# Side-chain changes in a minibinder against a SnoaL-like domain-containing protein

The starting design is a 68-residue minibinder that lays its first strand alongside a strand of the target, a SnoaL-like domain-containing protein. Its second helix lies against that strand and two target loops. All structures here are predictions, and the binding outcomes are computed from them rather than measured.

Target sequence: MTEQIESSEASTGSVDDTMRPRHTEEAAVLAAADALIAAFGHHDVERYFAAFRPDASFVFHTHPERLESVADYRDLWRSWERDSGFRVIDCQSSNRRVDVYGECAVFTHDVVTTVENTDGPRAPIRTTTSERETIVFARSGGGWLAVHEHLSGR

Starting binder sequence: NSIIITFPNPNSGNREWEELEIDLGATPEEIERQIRRFAKRLGFSPEDLAQLMQYVDQALAEAERARQ

Modelled complex:
Amino acid sequence: MTEQIESSEASTGSVDDTMRPRHTEEAAVLAAADALIAAFGHHDVERYFAAFRPDASFVFHTHPERLESVADYRDLWRSWERDSGFRVIDCQSSNRRVDVYGECAVFTHDVVTTVENTDGPRAPIRTTTSERETIVFARSGGGWLAVHEHLSGR
Amino acid sequence: NSIIITFPNPNSGNREWEELEIDLGATPEEIERQIRRFAKRLGFSPEDLAQLMQYVDQALAEAERARQ
């Protein structure tokens, strides 16, 4: 880049990616978070788990142990489906914050999740809960993958 | 802060869903009364009511653990 940095409003200029503003990085992380949340909310298991790096870790207040990989979480998820008829019906995100720290980003939000189970009284039963969630993203190729999720009560 | 549990209403041919909203700040006695009123209105059997009570107790215990 010359010693002057100018954003071109004309369609003929190229964008210098090495000078990307902080809000552009935040937008990319938000897009990754939105895709993860949408996949979860539609019970799109393949897209949901593809949003995580395979060595991601998870802390859920509903589960006593820290999960140390996507494979471990997928196994738990499968047990919920098999044993309880678990399905995610809806996931609504609000109060979203992104902080970018170089190769990592911290995403926090309030989440309202509706799940369905078939093993409860008078099934099917749907439960809606409000929670706080932190998802840590790391750069991966040209995008962002989740490497940690912490889910807690409000 | 609340847990919302919904059930299809059989009196509507399962077209309408009935909500049981449990305030996490309510006393155990208030929660029990709320559950019993809801169960009576929807015609829960004693077995279904016992299962609902257990379900709510587990949800409350999980919510308490999350605050620790």

Binder Ile4 and Thr6 form backbone hydrogen bonds with target Thr128 and Arg126. Binder Phe7, Phe44, Asp48, Gln51 and Leu52 gather around the target loop bearing Pro121 and Arg122. Further along the second helix, binder Tyr55 hydrogen-bonds to target Thr127, while binder Glu62 and Ala66 meet target Thr62 and His61.

Each step changes the binder and is compared with the template, the best design up to that point.

## Step 1: asparagine 1 to tyrosine, phenylalanine 44 to aspartate

This variant ranks lower and has no reliable modelled pose. Binder Asn1 only grazes target Ser130 and Arg154, whereas loop residue Phe44 rests against target Arg122. Aspartate might pair with arginine but gives up the ring's broad surface, a possible cost that is not separated from the terminal change.

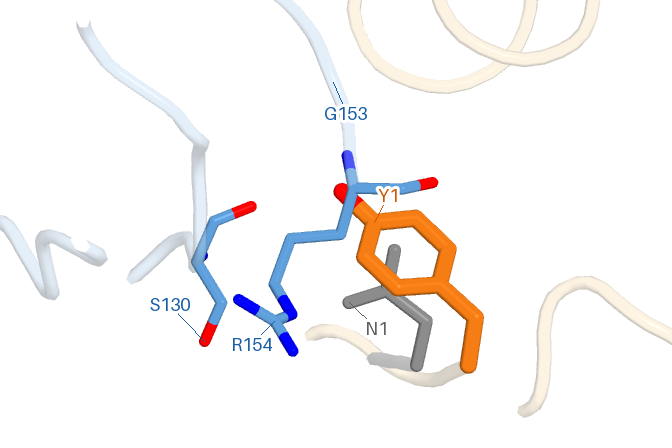
Asparagine 1 to tyrosine, overlaid on the template pose near target Ser130, Gly153 and Arg154, with the old side chain gray, the new one orange and target residues blue. Throughout, dashed lines are the polar contacts of just the one model drawn; the text goes by what most predictions agree on, which may be fewer bonds.

## Step 2: isoleucine 5 to aspartate, glutamine 51 to methionine, alanine 66 to leucine

Predicted affinity decreases, and the binder cannot be placed with confidence. In the template these residues touch target Ile125, Pro121 and His61, respectively. Aspartate puts a charge at a nonpolar contact and suits strands poorly, although either helix change could also contribute.

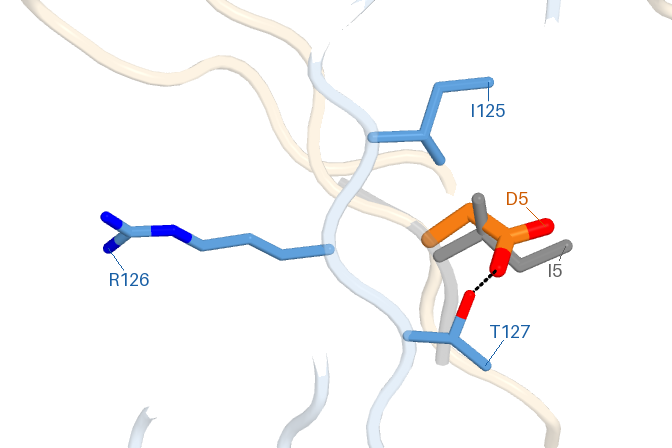
Isoleucine 5 to aspartate, with target Ile125, Arg126 and Thr127.

## Step 3: threonine 6 to valine, glutamate 62 to leucine

The pair is predicted to impair binding, leaving the pose uncertain. Binder Thr6 bonds to target Arg126 through its backbone, which valine could also do, and binder Glu62 lies against target Thr62. Both changes remove polar groups, but the contacts reveal no clear cause.

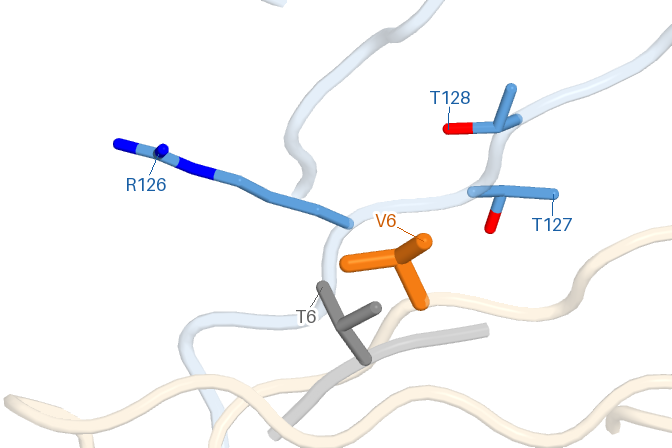
Threonine 6 to valine, overlaid on the template pose beside target Arg126, Thr127 and Thr128.

## Step 4: leucine 52 to arginine

The result is a poorer predicted binder with no dependable pose. Binder Leu52, in the second helix, covers target Pro121. A long, charged side chain probably matches the nonpolar proline ring less well.

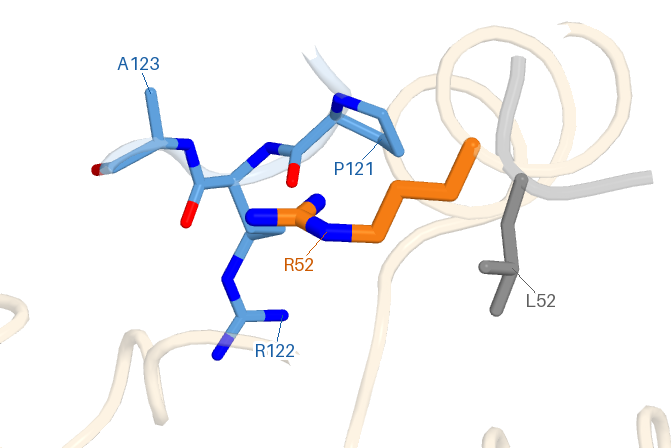
Leucine 52 to arginine, overlaid on the template pose near target Pro121, Arg122 and Ala123.

## Step 5: phenylalanine 44 to tyrosine, leucine 52 to glutamate

This design is expected to be a weaker binder, and its placement is unresolved. The replaced residues contact target Arg122 and Pro121, respectively. Both charge signs have now fared poorly at binder position 52, suggesting a nonpolar preference, though the added hydroxyl at 44 may share responsibility.

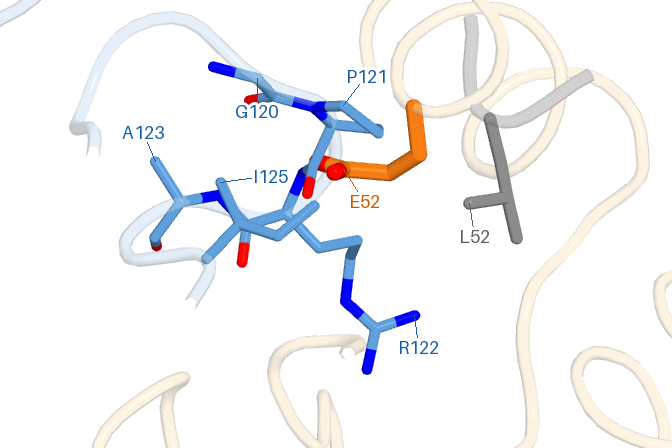
Leucine 52 to glutamate, overlaid on the template pose beside target Gly120 to Ala123 and Ile125.

## Step 6: isoleucine 5 to glutamate, phenylalanine 44 to valine, alanine 66 to histidine

The combination ranks lower, without a trustworthy pose. It puts an acid beside target Ile125, shrinks the side chain against target Arg122 and adds bulk near target His61. Any of these could disturb the fit.

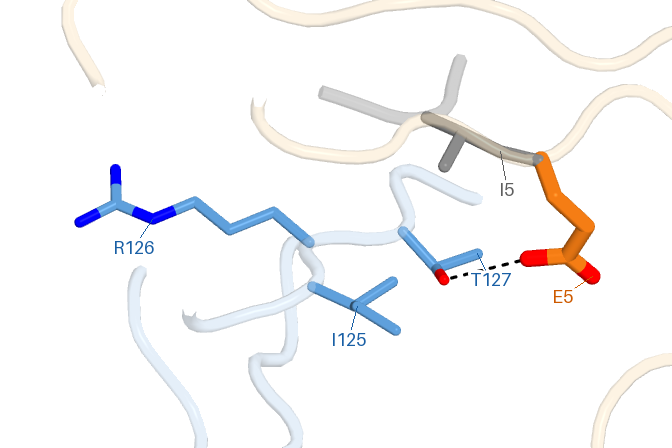
Isoleucine 5 to glutamate, with target Ile125, Arg126 and Thr127.

## Step 7: phenylalanine 7 to tyrosine

Predicted affinity increases, and this variant becomes the template. The ring, on the binder's first strand, keeps its contacts with target Pro121, Arg122 and Ile125 and adds Pro124. Tyr7 also hydrogen-bonds to the target Pro121 backbone, and binder Gly43 gains a backbone bond to target Arg122. These additions may steady the target loop.

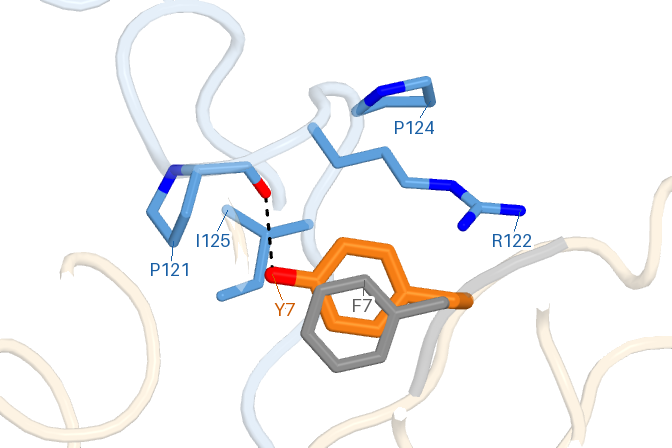
Phenylalanine 7 to tyrosine, with target Pro121, Arg122, Pro124 and Ile125.

## Step 8: tyrosine 7 to valine

Valine gives a better predicted binder and is carried forward. It loses the tyrosine's hydrogen bond and touches only target Ile125, so its own contacts do not explain the gain. Elsewhere, binder Ile5 reaches target Thr127 and binder Trp17 reaches target Pro124, while binder Tyr55 leaves target Pro121. A small, strand-favoring residue may let the interface settle differently.

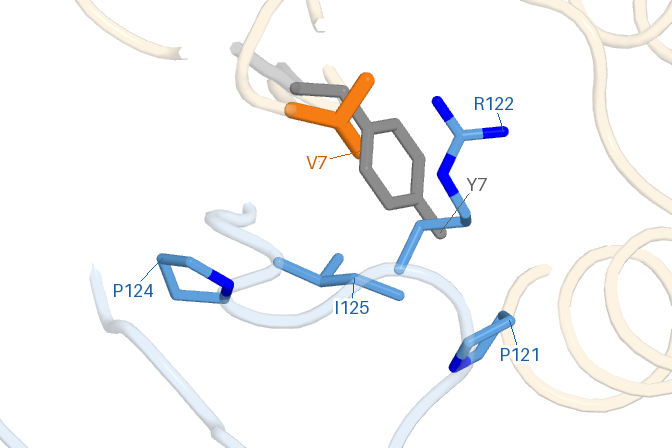
Tyrosine 7 to valine, with target Pro121, Arg122, Pro124 and Ile125.

## Step 9: proline 8 to arginine, phenylalanine 44 to leucine, alanine 66 to serine

Predicted affinity decreases sharply, and no convincing pose emerges. In the template, binder Pro8 sits on target Pro124, binder Phe44 on target Pro121 and Arg122, and binder Ala66 on target His61, with a backbone bond to target Gly153. Losing proline's rigidity or the aromatic ring could matter, as could serine's weaker helix preference.

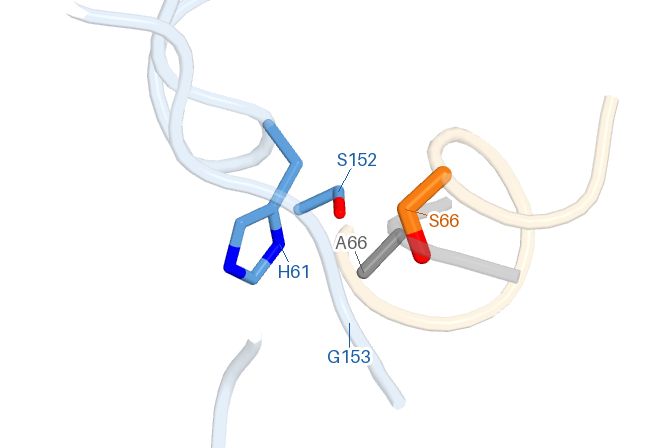
Alanine 66 to serine, with target His61, Ser152 and Gly153.

## Step 10: isoleucine 3 to leucine, tyrosine 55 to leucine

The variant ranks far lower. Binder residue 3 shifts from target Thr129 to Thr127. Binder Leu55 still touches target Ile125 but cannot make the tyrosine's hydrogen bonds to target Asn117 and Thr127, a plausible source of the loss. Binder Ile5, Gln51 and Ala66 also lose packing, and a new salt bridge from binder Asp48 to target Arg122 does not compensate.

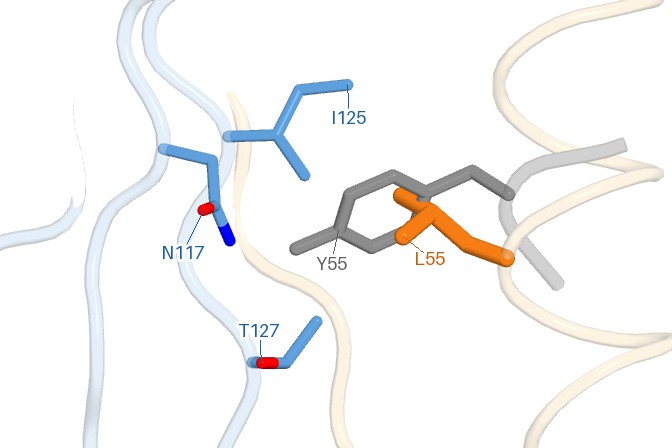
Tyrosine 55 to leucine, with target Asn117, Ile125 and Thr127.

## Step 11: phenylalanine 44 to methionine

This change is predicted to impair binding. Methionine stays against target Arg122 but loses target Pro121, and the backbone bond from binder Leu42 to target Arg122 disappears. The flexible chain seems to support this loop less well than the ring.

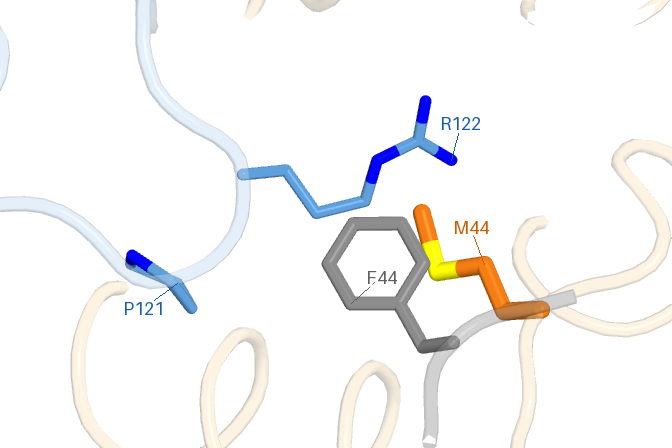
Phenylalanine 44 to methionine, with target Pro121 and Arg122.

## Step 12: proline 10 to lysine, phenylalanine 44 to methionine, glutamine 51 to histidine

Together these changes are predicted to improve binding, and all three enter the template. Where binder Gln51 touched only target Pro121, His51 hydrogen-bonds to the backbone of target Asp119 and Arg122 and contacts Gly120, Pro121, Arg122 and Ile125. Binder Lys10, replacing a loop proline that hardly reached the target, bonds to the target Pro121 backbone and lies along target Arg122 despite their like charges.

Binder Met44 again touches only target Arg122. Since it ranks lower alone, the gain probably involves His51, Lys10 or both, whose polar groups suit an exposed loop backbone.

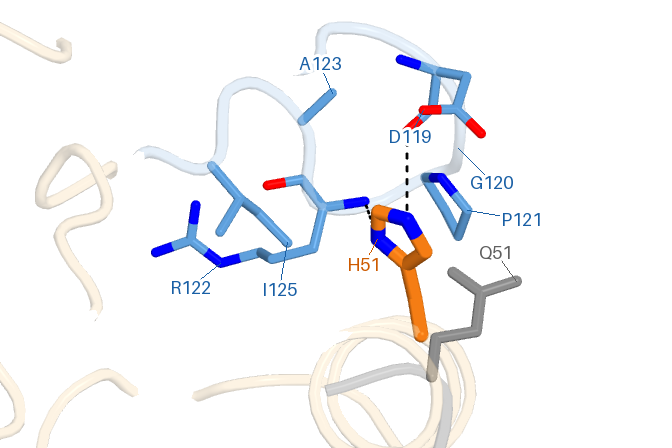
Glutamine 51 to histidine, with target Asp119 to Ala123 and Ile125.

## Step 13: serine 2 to histidine

Predicted affinity decreases. Binder Ser2, early in the first strand, has no persistent target contact, and histidine merely brushes target Thr128. The contacts leave the decline unexplained.

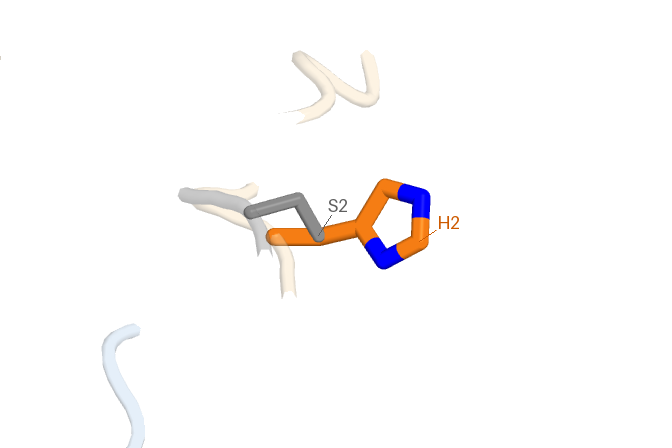
Serine 2 to histidine, with no target residue near enough to draw.

## Step 14: glutamate 62 to methionine, alanine 63 to tyrosine

This variant is expected to be a stronger binder and becomes the template. Binder Ala63 had no lasting contact, whereas Tyr63 spans target His61, Thr62 and Thr129. Binder Met62 stays against target Thr62, though the bonds from binder residues 62 and 65 to target His61 are lost. The ring plausibly fills unused space, but neither change is tested alone.

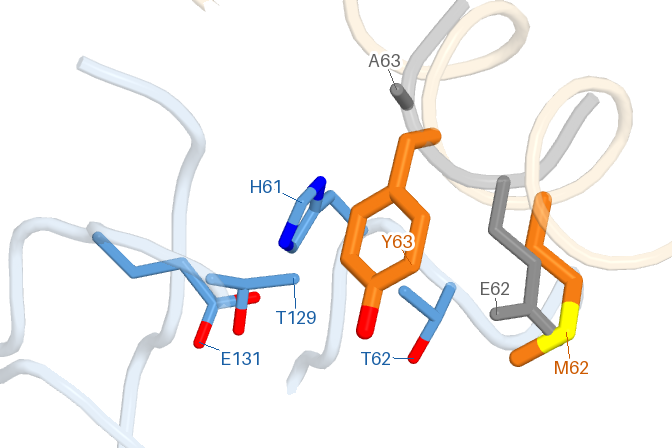
Alanine 63 to tyrosine and glutamate 62 to methionine, with target His61, Thr62, Thr129 and Glu131.

## Step 15: isoleucine 5 to valine

The shorter side chain gives a poorer predicted binder. Binder Ile5 rests on target Thr127, while valine only skims target Ile125 and Arg126. Isoleucine's extra carbon appears to provide useful reach.

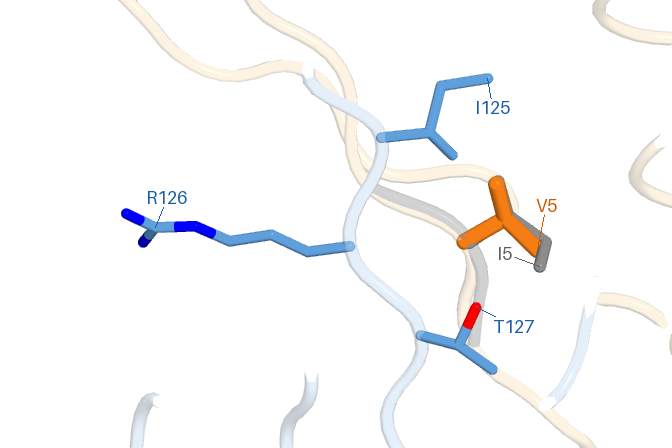
Isoleucine 5 to valine, with target Ile125, Arg126 and Thr127.

## Step 16: isoleucine 5 to methionine, methionine 44 to leucine, arginine 65 to methionine

This design is expected to be a much weaker binder, and its pose is unreliable. The first two changes alter side chains touching target Thr127 and Arg122. The third removes the polar group with which binder Arg65 bonds to the target Thr62 backbone. Their separate effects are unknown.

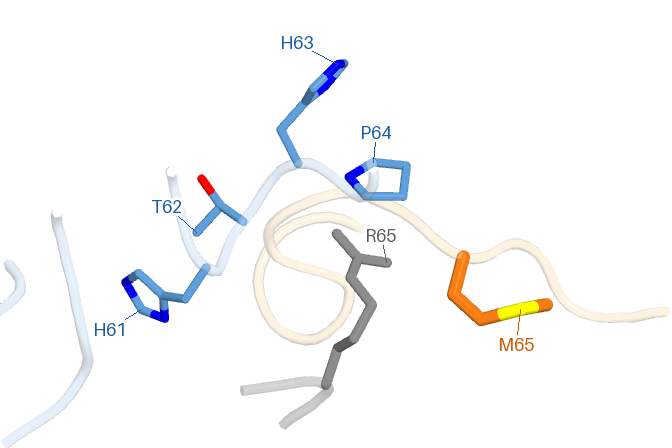
Arginine 65 to methionine, overlaid on the template pose beside target His61, Thr62, His63 and Pro64.

## Step 17: tyrosine 55 to tryptophan

Predicted affinity decreases greatly. Tryptophan keeps the packing against target Asn117 and Ile125 but loses the hydrogen bonds to target Asn117 and Thr127, and a regained bond from binder Lys10 to target Pro121 does not offset this. Leucine in step 10 loses the same bonds, pointing to the tyrosine hydroxyl as the important feature.

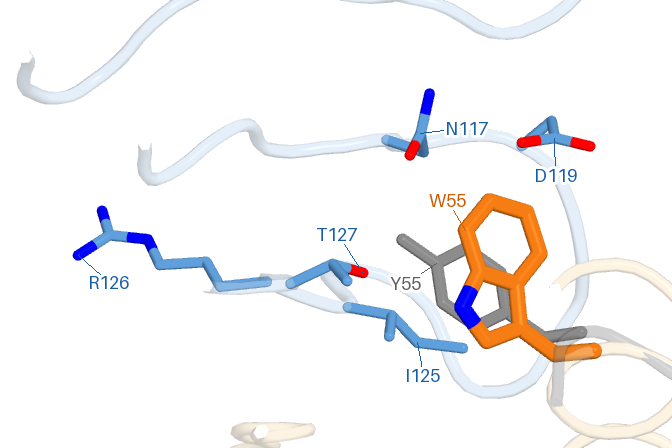
Tyrosine 55 to tryptophan, with target Asn117, Asp119, Ile125, Arg126 and Thr127.

## Step 18: isoleucine 4 to threonine, arginine 67 to leucine

The pair ranks lower. Binder residue 4 keeps its backbone bond to target Thr128, and residue 67, at the end of the second helix, has no stable target contact in either form. The interface offers no explanation, so the cause may lie within the binder.

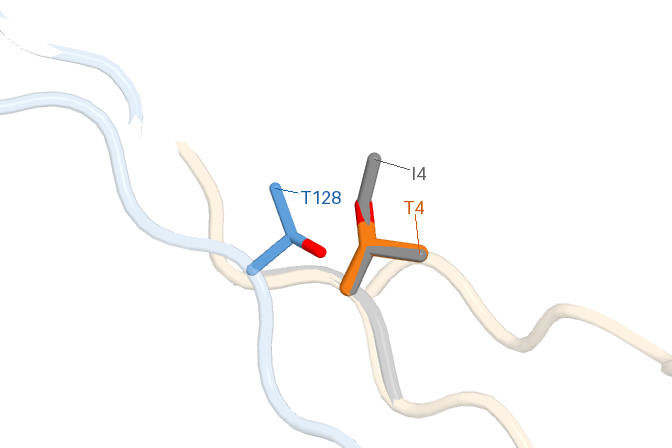
Isoleucine 4 to threonine, with target Thr128.

## Step 19: isoleucine 5 to valine, threonine 6 to serine

Predicted affinity is essentially unchanged, and the template is retained. Binder Val5 again loses target Thr127, while binder Ser6 preserves the backbone bond to target Arg126. Serine may offset the cost of valine seen in step 15, though the contacts do not show how.

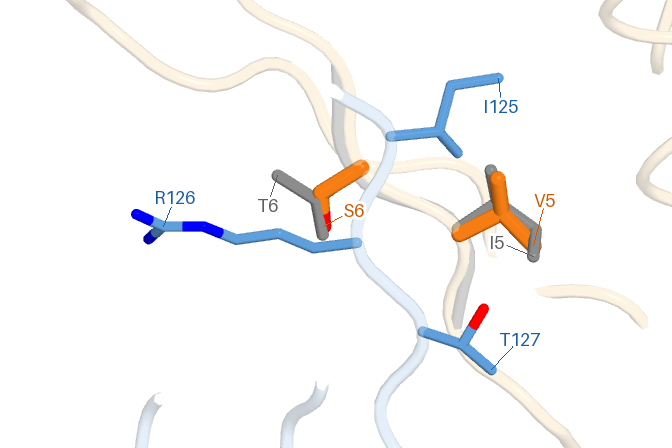
Threonine 6 to serine and isoleucine 5 to valine, with target Ile125, Arg126 and Thr127.

## The final design

The best design is the template from step 14, carrying Val7, Lys10, Met44, His51, Met62 and Tyr63. It ranks far higher than the start, and its interface is predicted with confidence.

Final binder sequence: NSIIITVPNKNSGNREWEELEIDLGATPEEIERQIRRFAKRLGMSPEDLAHLMQYVDQALAMYERARQ

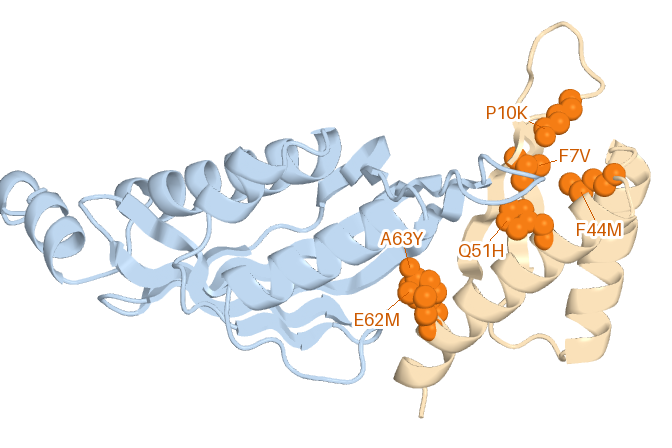
The final complex, with the target pale blue, the binder pale orange and side chains differing from the start as orange spheres.

## What the target wants from a binder

The predictions favor a strand paired with target Arg126 and Thr128 through the backbone of binder positions 4 and 6. Alongside these, they favor branched nonpolar side chains: isoleucine at 5 to reach target Thr127, and valine at 7, which outranks both aromatic residues tried.

On the second helix, the clearest preference is for tyrosine at binder position 55, hydrogen-bonding to target Asn117 and Thr127. Histidine at 51 and lysine at 10 are favored in combination around the target Pro121 loop, where position 44 supplies nonpolar surface against target Arg122. Tyrosine at 63, paired with methionine at 62, extends the interface over target His61 and Thr62.

The predictions argue against replacing binder Tyr55 with leucine or tryptophan, or putting a charge at 52. Acids at 5, and aspartate, valine or leucine at 44, also look unfavorable, although each appears only alongside other changes.